Interviewer: The target is the regulator of ribonuclease activity B domain-containing protein from Pseudoduganella rivuli: MRKASLPMFNKFIIGCVLAATTLLANAQSPALAQDAQVIESLRKNGSDFTKHHRVDYFFVMPSEASAKAIAAELAAAGFAVQQIGVPPKQKTWEVHVQRLQLVQVDDMQATTIAFTTLAKKYGGDYDGWGAPAAK

The starting binder is a nanobody, numbered sequentially along its chain: QVKLEESGGGLVQAGGSLRLSCAASGSINSNNTMGWFRQAPGKEREFVADISGSGKSTYYADSVKGRFTIYRDNYKNTVYLQMNSLKPEDTAVYYCNAYDRATGRDYWGQGTQVTVSS

Predicted structure:
């Protein structure tokens, strides 16, 4: 249905709600705000966002078994497992996976939500991502 | 290249408190585990505390558990060490560390002196 005056007011109200919801989510989820900050750092370092980036993802896991389990699921989803181990100075297991991909804020924030849930399924935590600038 | 600048060291009486800060610049990001080490005269550099990239996971040396708290503000690219109930044996140069989990490289600050008098 096309109603130029009414849909425009409805779009504005819907837009304000979506914008307010996005702002509240970012304010209540430091991890989503961090995704935007990493992207801004890539931009400041001259990254070309039309190119694939080598993106590194990190998970902190409570055991070797949980680390291997999440790594297997990530591998099946197309992520290259770079390391499963206990970092120096820590007693918890870490999983480092990598994928060549485009980097866009909405996609990375959706990934943060999905990976936080995935890590909790195995009793661990999603610990963020980074990438070298793509030029 | 990561550059680390420590601040907040000084002279304090036993039982007192200090907060150390370490500001990171360059290409610091979620890849980096941040931490604090210390070195007293005539001793090897020893681990004090680490914090994960997200800030969700922390780890402390037994000698400082319950007295020291590490936390980070990723918006400011800064890691902090709140040191309470300080003892003379805490006297050392405190070094900020950034460990790049993607490459395995460590980055170190120049250190800040903490002196705890009896």
């Amino acid at each position: 249905m096309r109603k130029a005056s009414l849909p425009m007011f409805n779009k504005f109200i819907i837009g304000c709600v979506l914008a307010a919801t996005t702002l509240l989510a970012n304010a209540q989820s430091p991890a989503l705000a961090q995704d935007a900050q990493v992207i801004e750092s890539l931009r400041k370092n001259g990254s070309d966002f039309t190119k694939h980036h080598r993106v590194d993802y990190f998970f902190v896991m409570p055991s070797e078994a949980s680390a291997k389990a999440i790594a297997a699921e990530l591998a099946a989803a197309g992520f290259a497992v770079q390391q499963i181990g206990v970092p120096p100075k820590q007693k918890t297991w870490e999983v480092h996976v990598q994928r060549l991909q485009l980097v866009q804020v909405d996609d990375m924030q959706a990934t943060t939500i999905a990976f936080t849930t995935l890590a909790k399924k195995y009793g661990g935590d999603y610990d963020g991502w980074g990438a070298p600038a793509a030029k | 290249q990561v550059k680390l600048e420590e601040s907040g060291g000084g002279l304090v009486q036993a039982g007192g408190s200090l907060r150390l800060s370490c500001a990171a610049s360059g290409s610091i990001n979620s890849n980096n585990t941040m931490g604090w080490f210390r070195q007293a005269p005539g001793k090897e550099r020893e681990f004090v505390a680490d914090i994960s990239g997200s800030g969700k996971s922390t780890y402390y040396a037994d000698s400082v558990k319950g007295r020291f708290t590490i936390y980070r503000d990723n918006y400011k690219n800064t890691v902090y060490l709140q040191m309470n109930s300080l003892k003379p044996e805490d006297t050392a140069v405190y070094y900020c560390n950034a460990y790049d989990r993607a490459t395995g490289r460590d980055y170190w600050g120049q250190g800040t002196q903490v002196t705890v008098s009896s």

Where do they meet?

Designer: On a target surface whose strands carry acidic D56, E94, D125 and D127 alongside aromatic F58 and W129. Nearby are a loop running from P87 to T92 and a helical stretch that includes Q34, S41 and N45. All structures and binding outcomes here are computed predictions, not assay results. Each step is compared with the baseline, the best design so far.

Interviewer: Does D106M, in CDR3, make this a weaker predicted binder?

Designer: Yes, weaker, so it is dropped. The binder's D106 only grazes target K89, and methionine finds no lasting partner. Removing a negative charge near that lysine may matter, though packing also changes elsewhere, with binder Y59 leaving target K91.

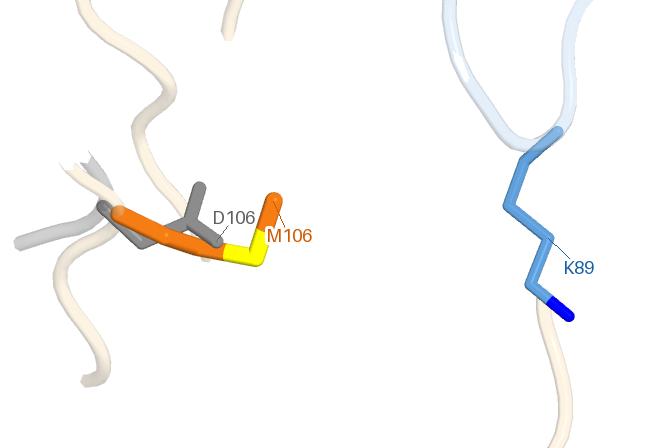
D106M near target K89, with the old side chain gray, the new one orange and target residues blue. These views use one predicted model apiece and draw its polar contacts as dashes; the discussion ignores those that don't recur across predictions.

Interviewer: If S52D were adopted in CDR2, would it be worth keeping?

Designer: No, predicted binding declines. The binder's S52 hydrogen-bonds to target D127. Aspartate loses that bond, and the binder shifts position. It is larger than serine and shares D127's negative charge, and either could make it a poor fit.

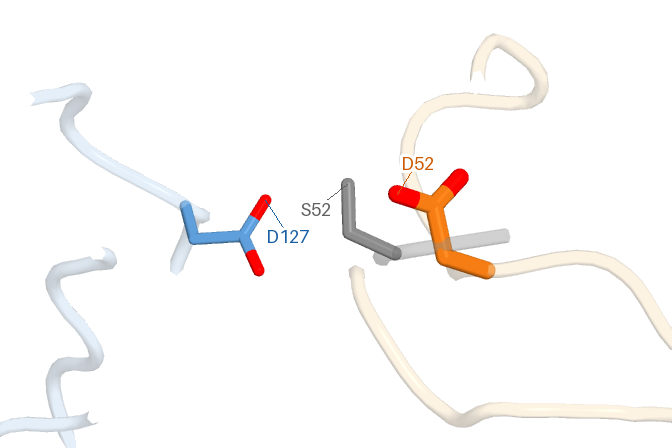
S52D beside target D127.

Interviewer: Relative to the baseline, would S52N be expected to raise or lower binding?

Designer: Lower it, most likely, so serine stays. Asparagine keeps the bond to target D127 and adds packing, but binder S30 and F47 lose their hold on target W129 and K89. Even an uncharged group may disturb the fit here if it is bigger than serine.

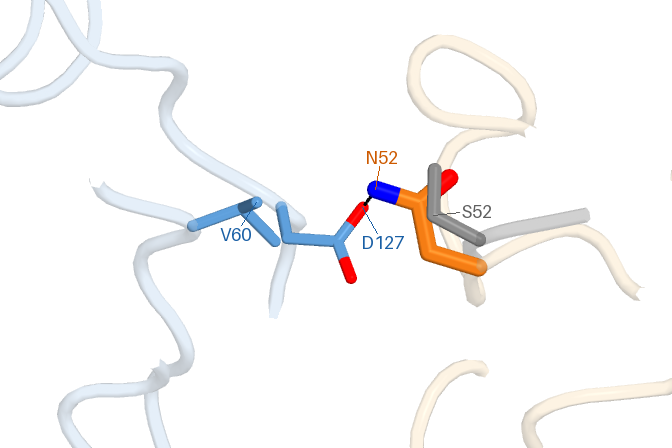
S52N with target V60 and D127.

Interviewer: Good or bad for predicted binding: R101L with A102M, in CDR3?

Designer: Very bad, and both are discarded. In the baseline, binder R101 forms salt bridges with target E94 and D127 and lies against F58, while binder A102 rests on target D56. The variant has no reliably predicted binding position. Losing the positive charge is a plausible cause, but this step cannot separate the two replacements.

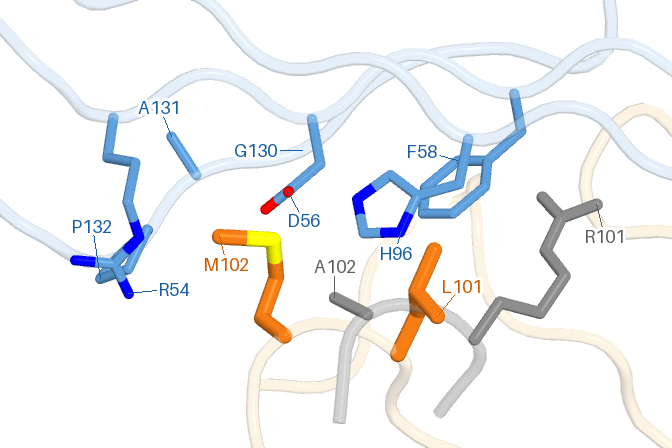
R101L and A102M laid onto the earlier design's pose, with target residues including D56, F58 and H96.

Interviewer: Should I expect A102S alone to boost binding?

Designer: No, expect about the same, so the baseline stands. The binder's alanine packs against target D56, whereas serine only brushes D56, F58 and H96. The position seems to tolerate another small side chain, but the hydroxyl finds no bond to make.

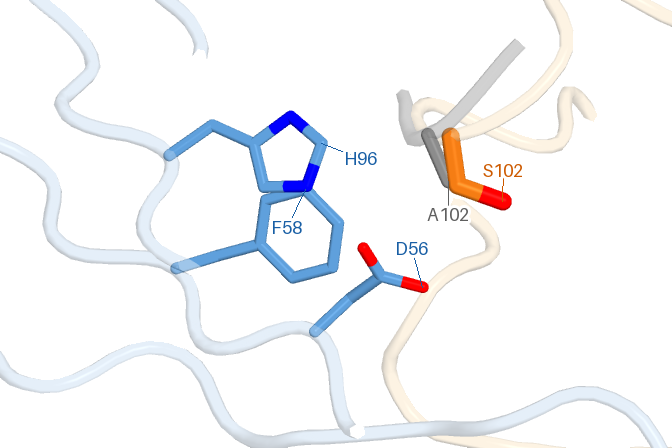
A102S near target D56, F58 and H96.

Interviewer: Is predicted binding lost with T33H, in CDR1?

Designer: No, it's gained, and this becomes the baseline. The binder's threonine hardly reaches target Q90. Histidine packs against Q90 and E94 and hydrogen-bonds to E94, so its longer, polar ring probably bridges a gap. Binder R101 gives up its packing on E94, but binder Y99 now meets target P88, and binder D106 forms a salt bridge with target K89.

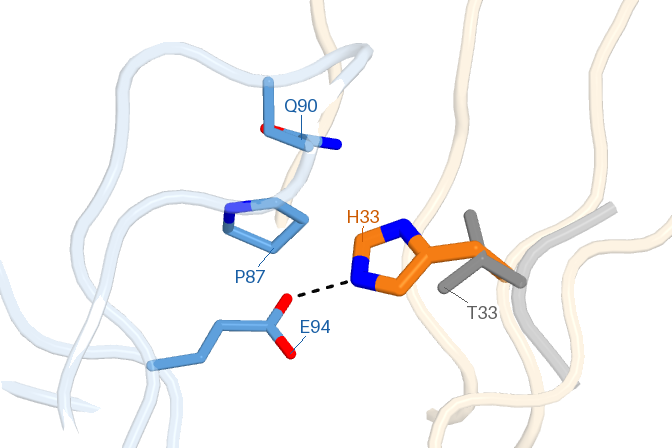
T33H with target P87, Q90 and E94.

Interviewer: Do A102S and D106K together weaken binding in the prediction?

Designer: Yes, and neither is kept. At binder position 102, serine makes the same faint contacts that alanine now does. At 106, lysine loses the salt bridge to target K89 and carries the same charge as that former partner. Since A102S was neutral earlier, D106K is the likelier culprit, though it is not tested alone.

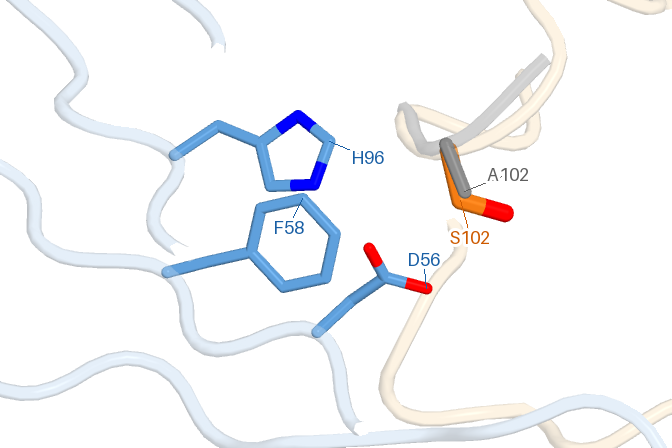
A102S, one of this step's two replacements, near target D56, F58 and H96.

Interviewer: Would G53A, in CDR2, be worth keeping?

Designer: Yes, predicted binding improves, and it joins the baseline. Alanine retains glycine's backbone hydrogen bond to target D127. The gains are in the binder's CDR1, where S27 bonds to target N45, the I28 backbone to target S41, and the S30 backbone to that of target W129. Some contacts with target Q90 and E94 lapse. Alanine may steady CDR2 by restricting its backbone, but its own contacts don't explain the improvement.

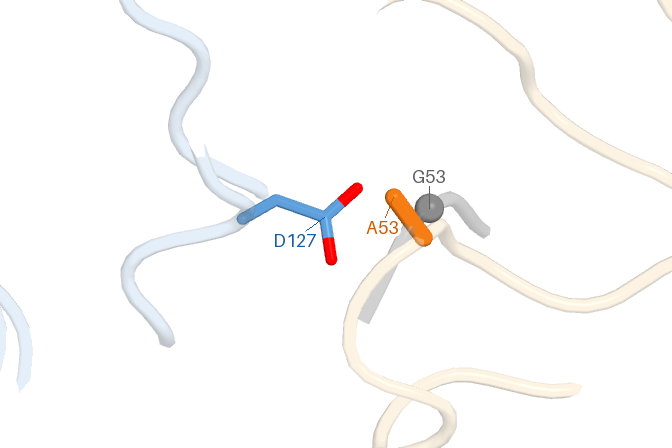
G53A beside target D127.

Interviewer: Would you expect N31M, in CDR1, to raise or lower binding?

Designer: Lower it, most likely, so N31 remains. The binder's asparagine packs against target F58 and hydrogen-bonds to the backbone of G130. Methionine touches both but cannot supply that bond, and neighbouring binder S30 loses its backbone pairing with target W129. The amide seems to help hold this loop against the strand.

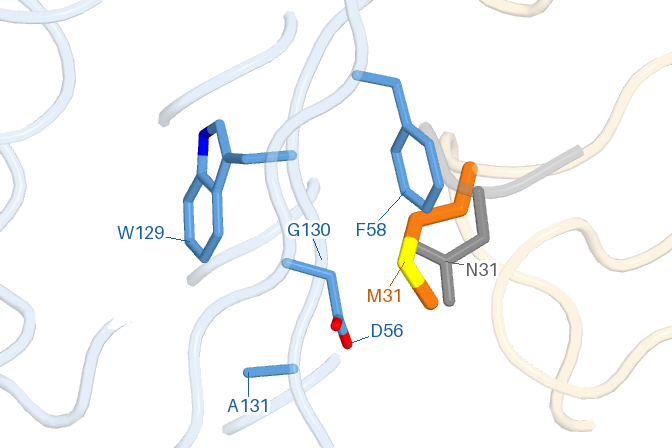
N31M with target residues including F58, W129 and G130.

Interviewer: Is the CDR1 pair S27H and M34T predicted to be good or bad?

Designer: Good, and both enter the baseline. Histidine keeps serine's hydrogen bond to target N45 and adds packing against it. Binder position 34 has no stable contact with the target before or after. Elsewhere, binder H33 regains packing on target E94, and binder D50 bonds to target Q90. The ring's extra contact could help, but neither replacement can take the credit alone.

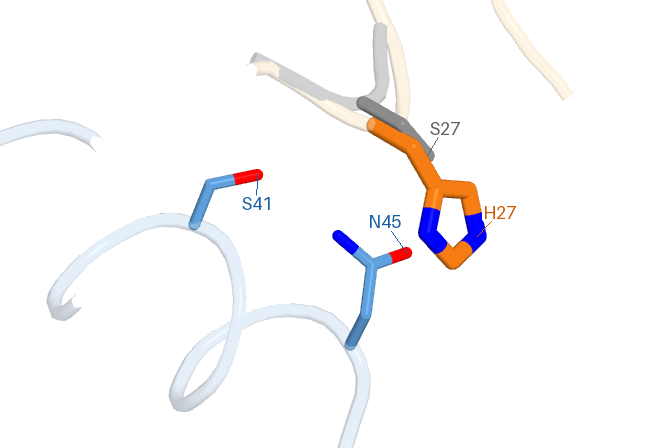
S27H, one of this step's two replacements, with target S41 and N45.

Interviewer: Should I expect a boost from D50N, in CDR2?

Designer: No, expect little change, and the baseline keeps D50. The binder's aspartate hydrogen-bonds to target Q90, while asparagine only skims P88, K89 and Q90. Binder A53 gains packing on target D127, and binder H27 loses its bond to target N45. Either these changes balance out or the lost bonds contribute little.

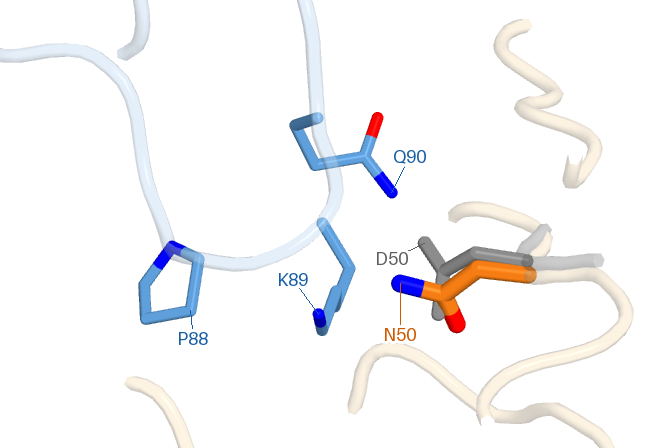
D50N near target P88, K89 and Q90.

Interviewer: Is modelled binding lost with S57L, also in CDR2?

Designer: Yes, it falls sharply, so serine stays. The binder's S57 lightly touches target V60, Q90 and T92. Leucine packs against V60, a reasonable hydrophobic match, but the binder's CDR1 rearranges: N29 leaves target V38 and G130, and H27 trades its bond to target N45 for contacts at A131 and P132. The added bulk may push the binder out of its better fit.

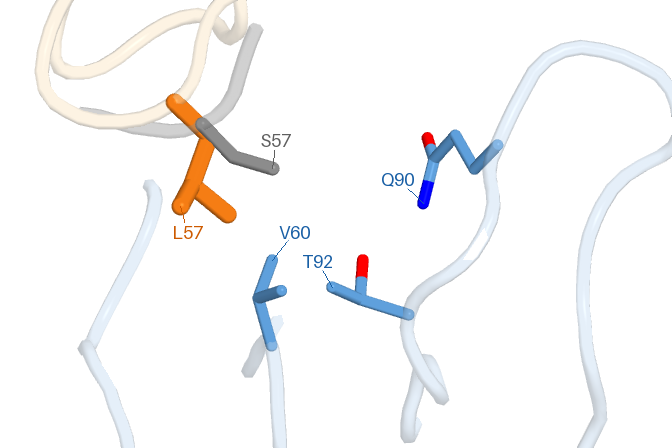
S57L with target V60, Q90 and T92.

Interviewer: Does I51Q, in the same loop, make a weaker predicted binder?

Designer: Yes, much weaker, and it is set aside. The binder's isoleucine scarcely meets target Q90, and glutamine makes no lasting contact, so direct contacts don't explain the drop. This position usually faces into a nanobody's core, where a polar group could unsettle the loops. Binder I28 and N29 do lose contacts with the target.

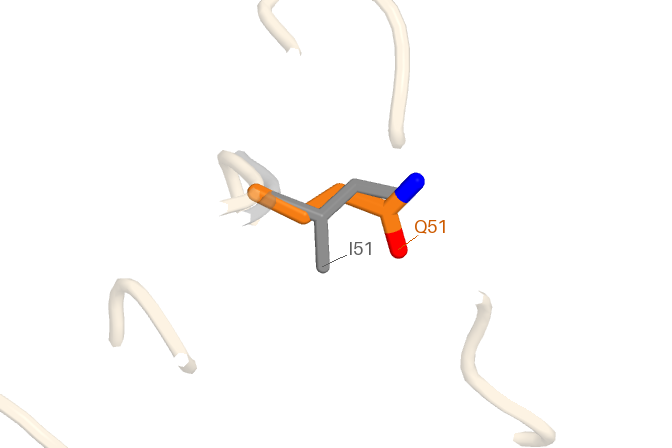
I51Q, with no target residue close enough to be drawn.

Interviewer: If I28A were adopted in CDR1, would it be worth keeping?

Designer: No, computed binding declines. The hydrogen bond to target S41 survives because it comes from the binder's backbone. Next door, however, binder N29 stops packing against target V38 and G130, and binder F47 leaves target K89. Isoleucine's bulk may support the shape of the loop.

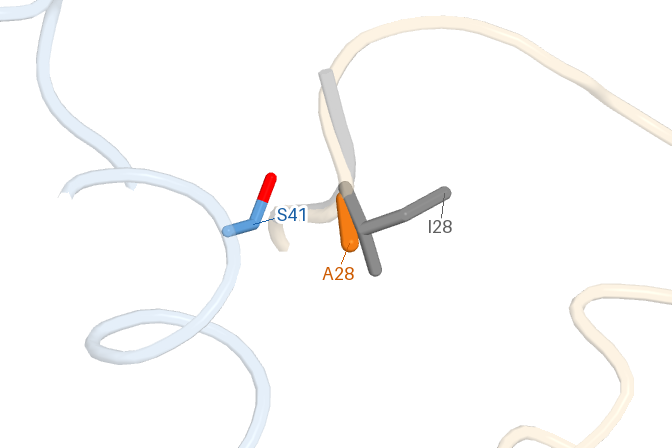
I28A beside target S41.

Interviewer: Would Y59T in CDR2, together with R101V, be expected to raise or lower binding?

Designer: Lower it greatly, so neither is carried forward. The binder's Y59 lies against target Q90 and K91, and its R101 pairs with target E94 and D127. Both replacements are much shorter, and valine has no charge. The prediction no longer settles on a trustworthy complex, and the blame cannot be divided.

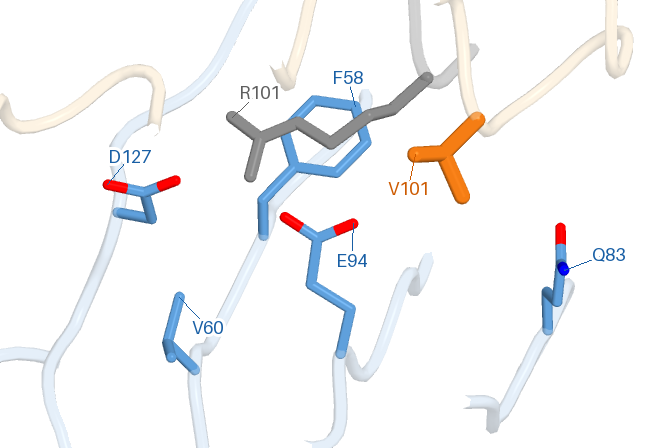
R101V, one of this step's two replacements, with target residues including F58, E94 and D127.

Interviewer: Good or bad in the prediction: R101L by itself?

Designer: Very bad, so arginine stays. Once again no dependable binding position emerges, this time from a single replacement. Leucine might offer target F58 a hydrophobic surface, but it cannot form the salt bridges to E94 and D127. Every variant lacking this arginine fares similarly, which suggests that its long, positive side chain anchors the interface.

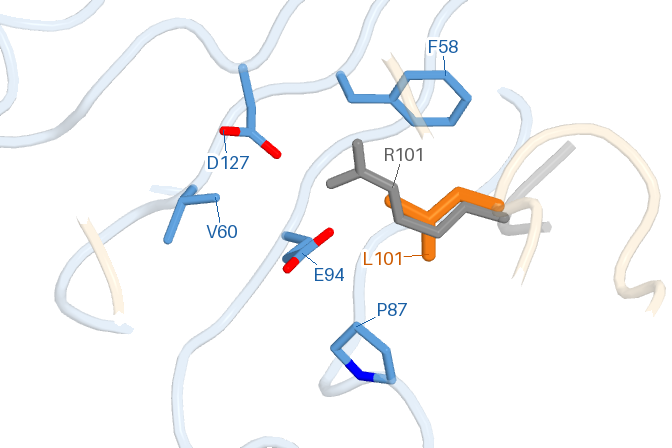
R101L laid onto the earlier design's pose, with target residues including F58, E94 and D127.

Interviewer: Should I expect N29F, in CDR1, to boost binding?

Designer: No, expect a steep decline, leaving the baseline as it is. The binder's asparagine fits against target V38 and G130, whereas phenylalanine holds no steady contact. The backbone-to-backbone bond from binder S30 to target W129 goes, as does the bond from binder I28 to target S41. The ring is probably too large for this spot between helix and strand.

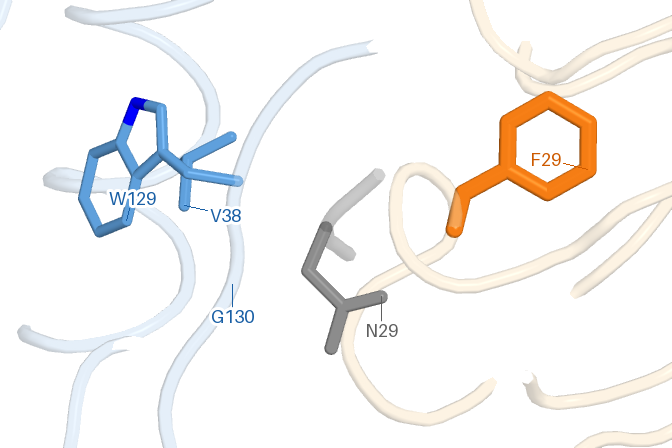
N29F with target V38, W129 and G130.

Interviewer: Is predicted binding lost with G26Y in CDR1 plus S52Y?

Designer: Yes, heavily, and both are dropped. Binder position 26 goes from grazing target S41 and N45 to a backbone bond with S41. At 52, tyrosine loses serine's bond to target D127, but packs against V60, Q90 and D127 and bonds to T92. Meanwhile binder N29, S30 and H33 each lose a contact. Crowding at 52 would fit the earlier results there, though G26Y may contribute too.

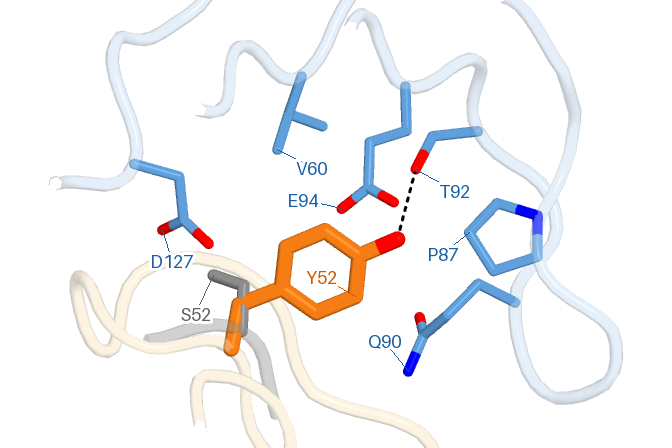
S52Y, one of this step's two replacements, with target residues including V60, Q90, T92 and D127.

Interviewer: Which design comes out best overall?

Designer: The one carrying S27H, T33H, M34T and G53A. It is predicted to bind far better than the start, with a confidently modelled interface. Its sequence is: QVKLEESGGGLVQAGGSLRLSCAASGHINSNNHTGWFRQAPGKEREFVADISASGKSTYYADSVKGRFTIYRDNYKNTVYLQMNSLKPEDTAVYYCNAYDRATGRDYWGQGTQVTVSS

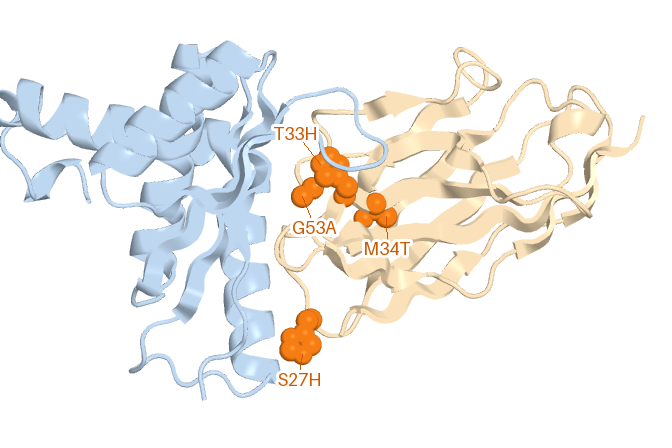
The whole final complex, with the target pale blue, the binder pale orange and side chains that differ from the start as orange spheres.

Interviewer: What does this target want from a binder?

Designer: The predictions favor arginine at binder position 101, lying against target F58 and pairing with E94 and D127. That same D127 takes hydrogen bonds from the binder's S52, A53 and S54, with serine preferred at 52 and alanine over glycine at 53.

In the binder's CDR1, they favor histidine at 33 to reach target Q90 and E94, isoleucine at 28, and compact, polar asparagines at 29 and 31, around the S30 that pairs with target W129. Histidine at 27, against target N45, is supported only together with threonine at 34. The binder's aromatic F37, F47, Y59 and Y99 cover the target's loop from P88 to K91, and aspartate is preferred at binder position 106, near target K89. Binder positions 50 and 102 tolerate the conservative replacements tried.

They argue against removing the binder's charge at 101, making 51 polar, or adding bulk at 29, 52 or 57. A new local contact is often a poor trade in these models when CDR1 loses its fit against the target's helix and strand.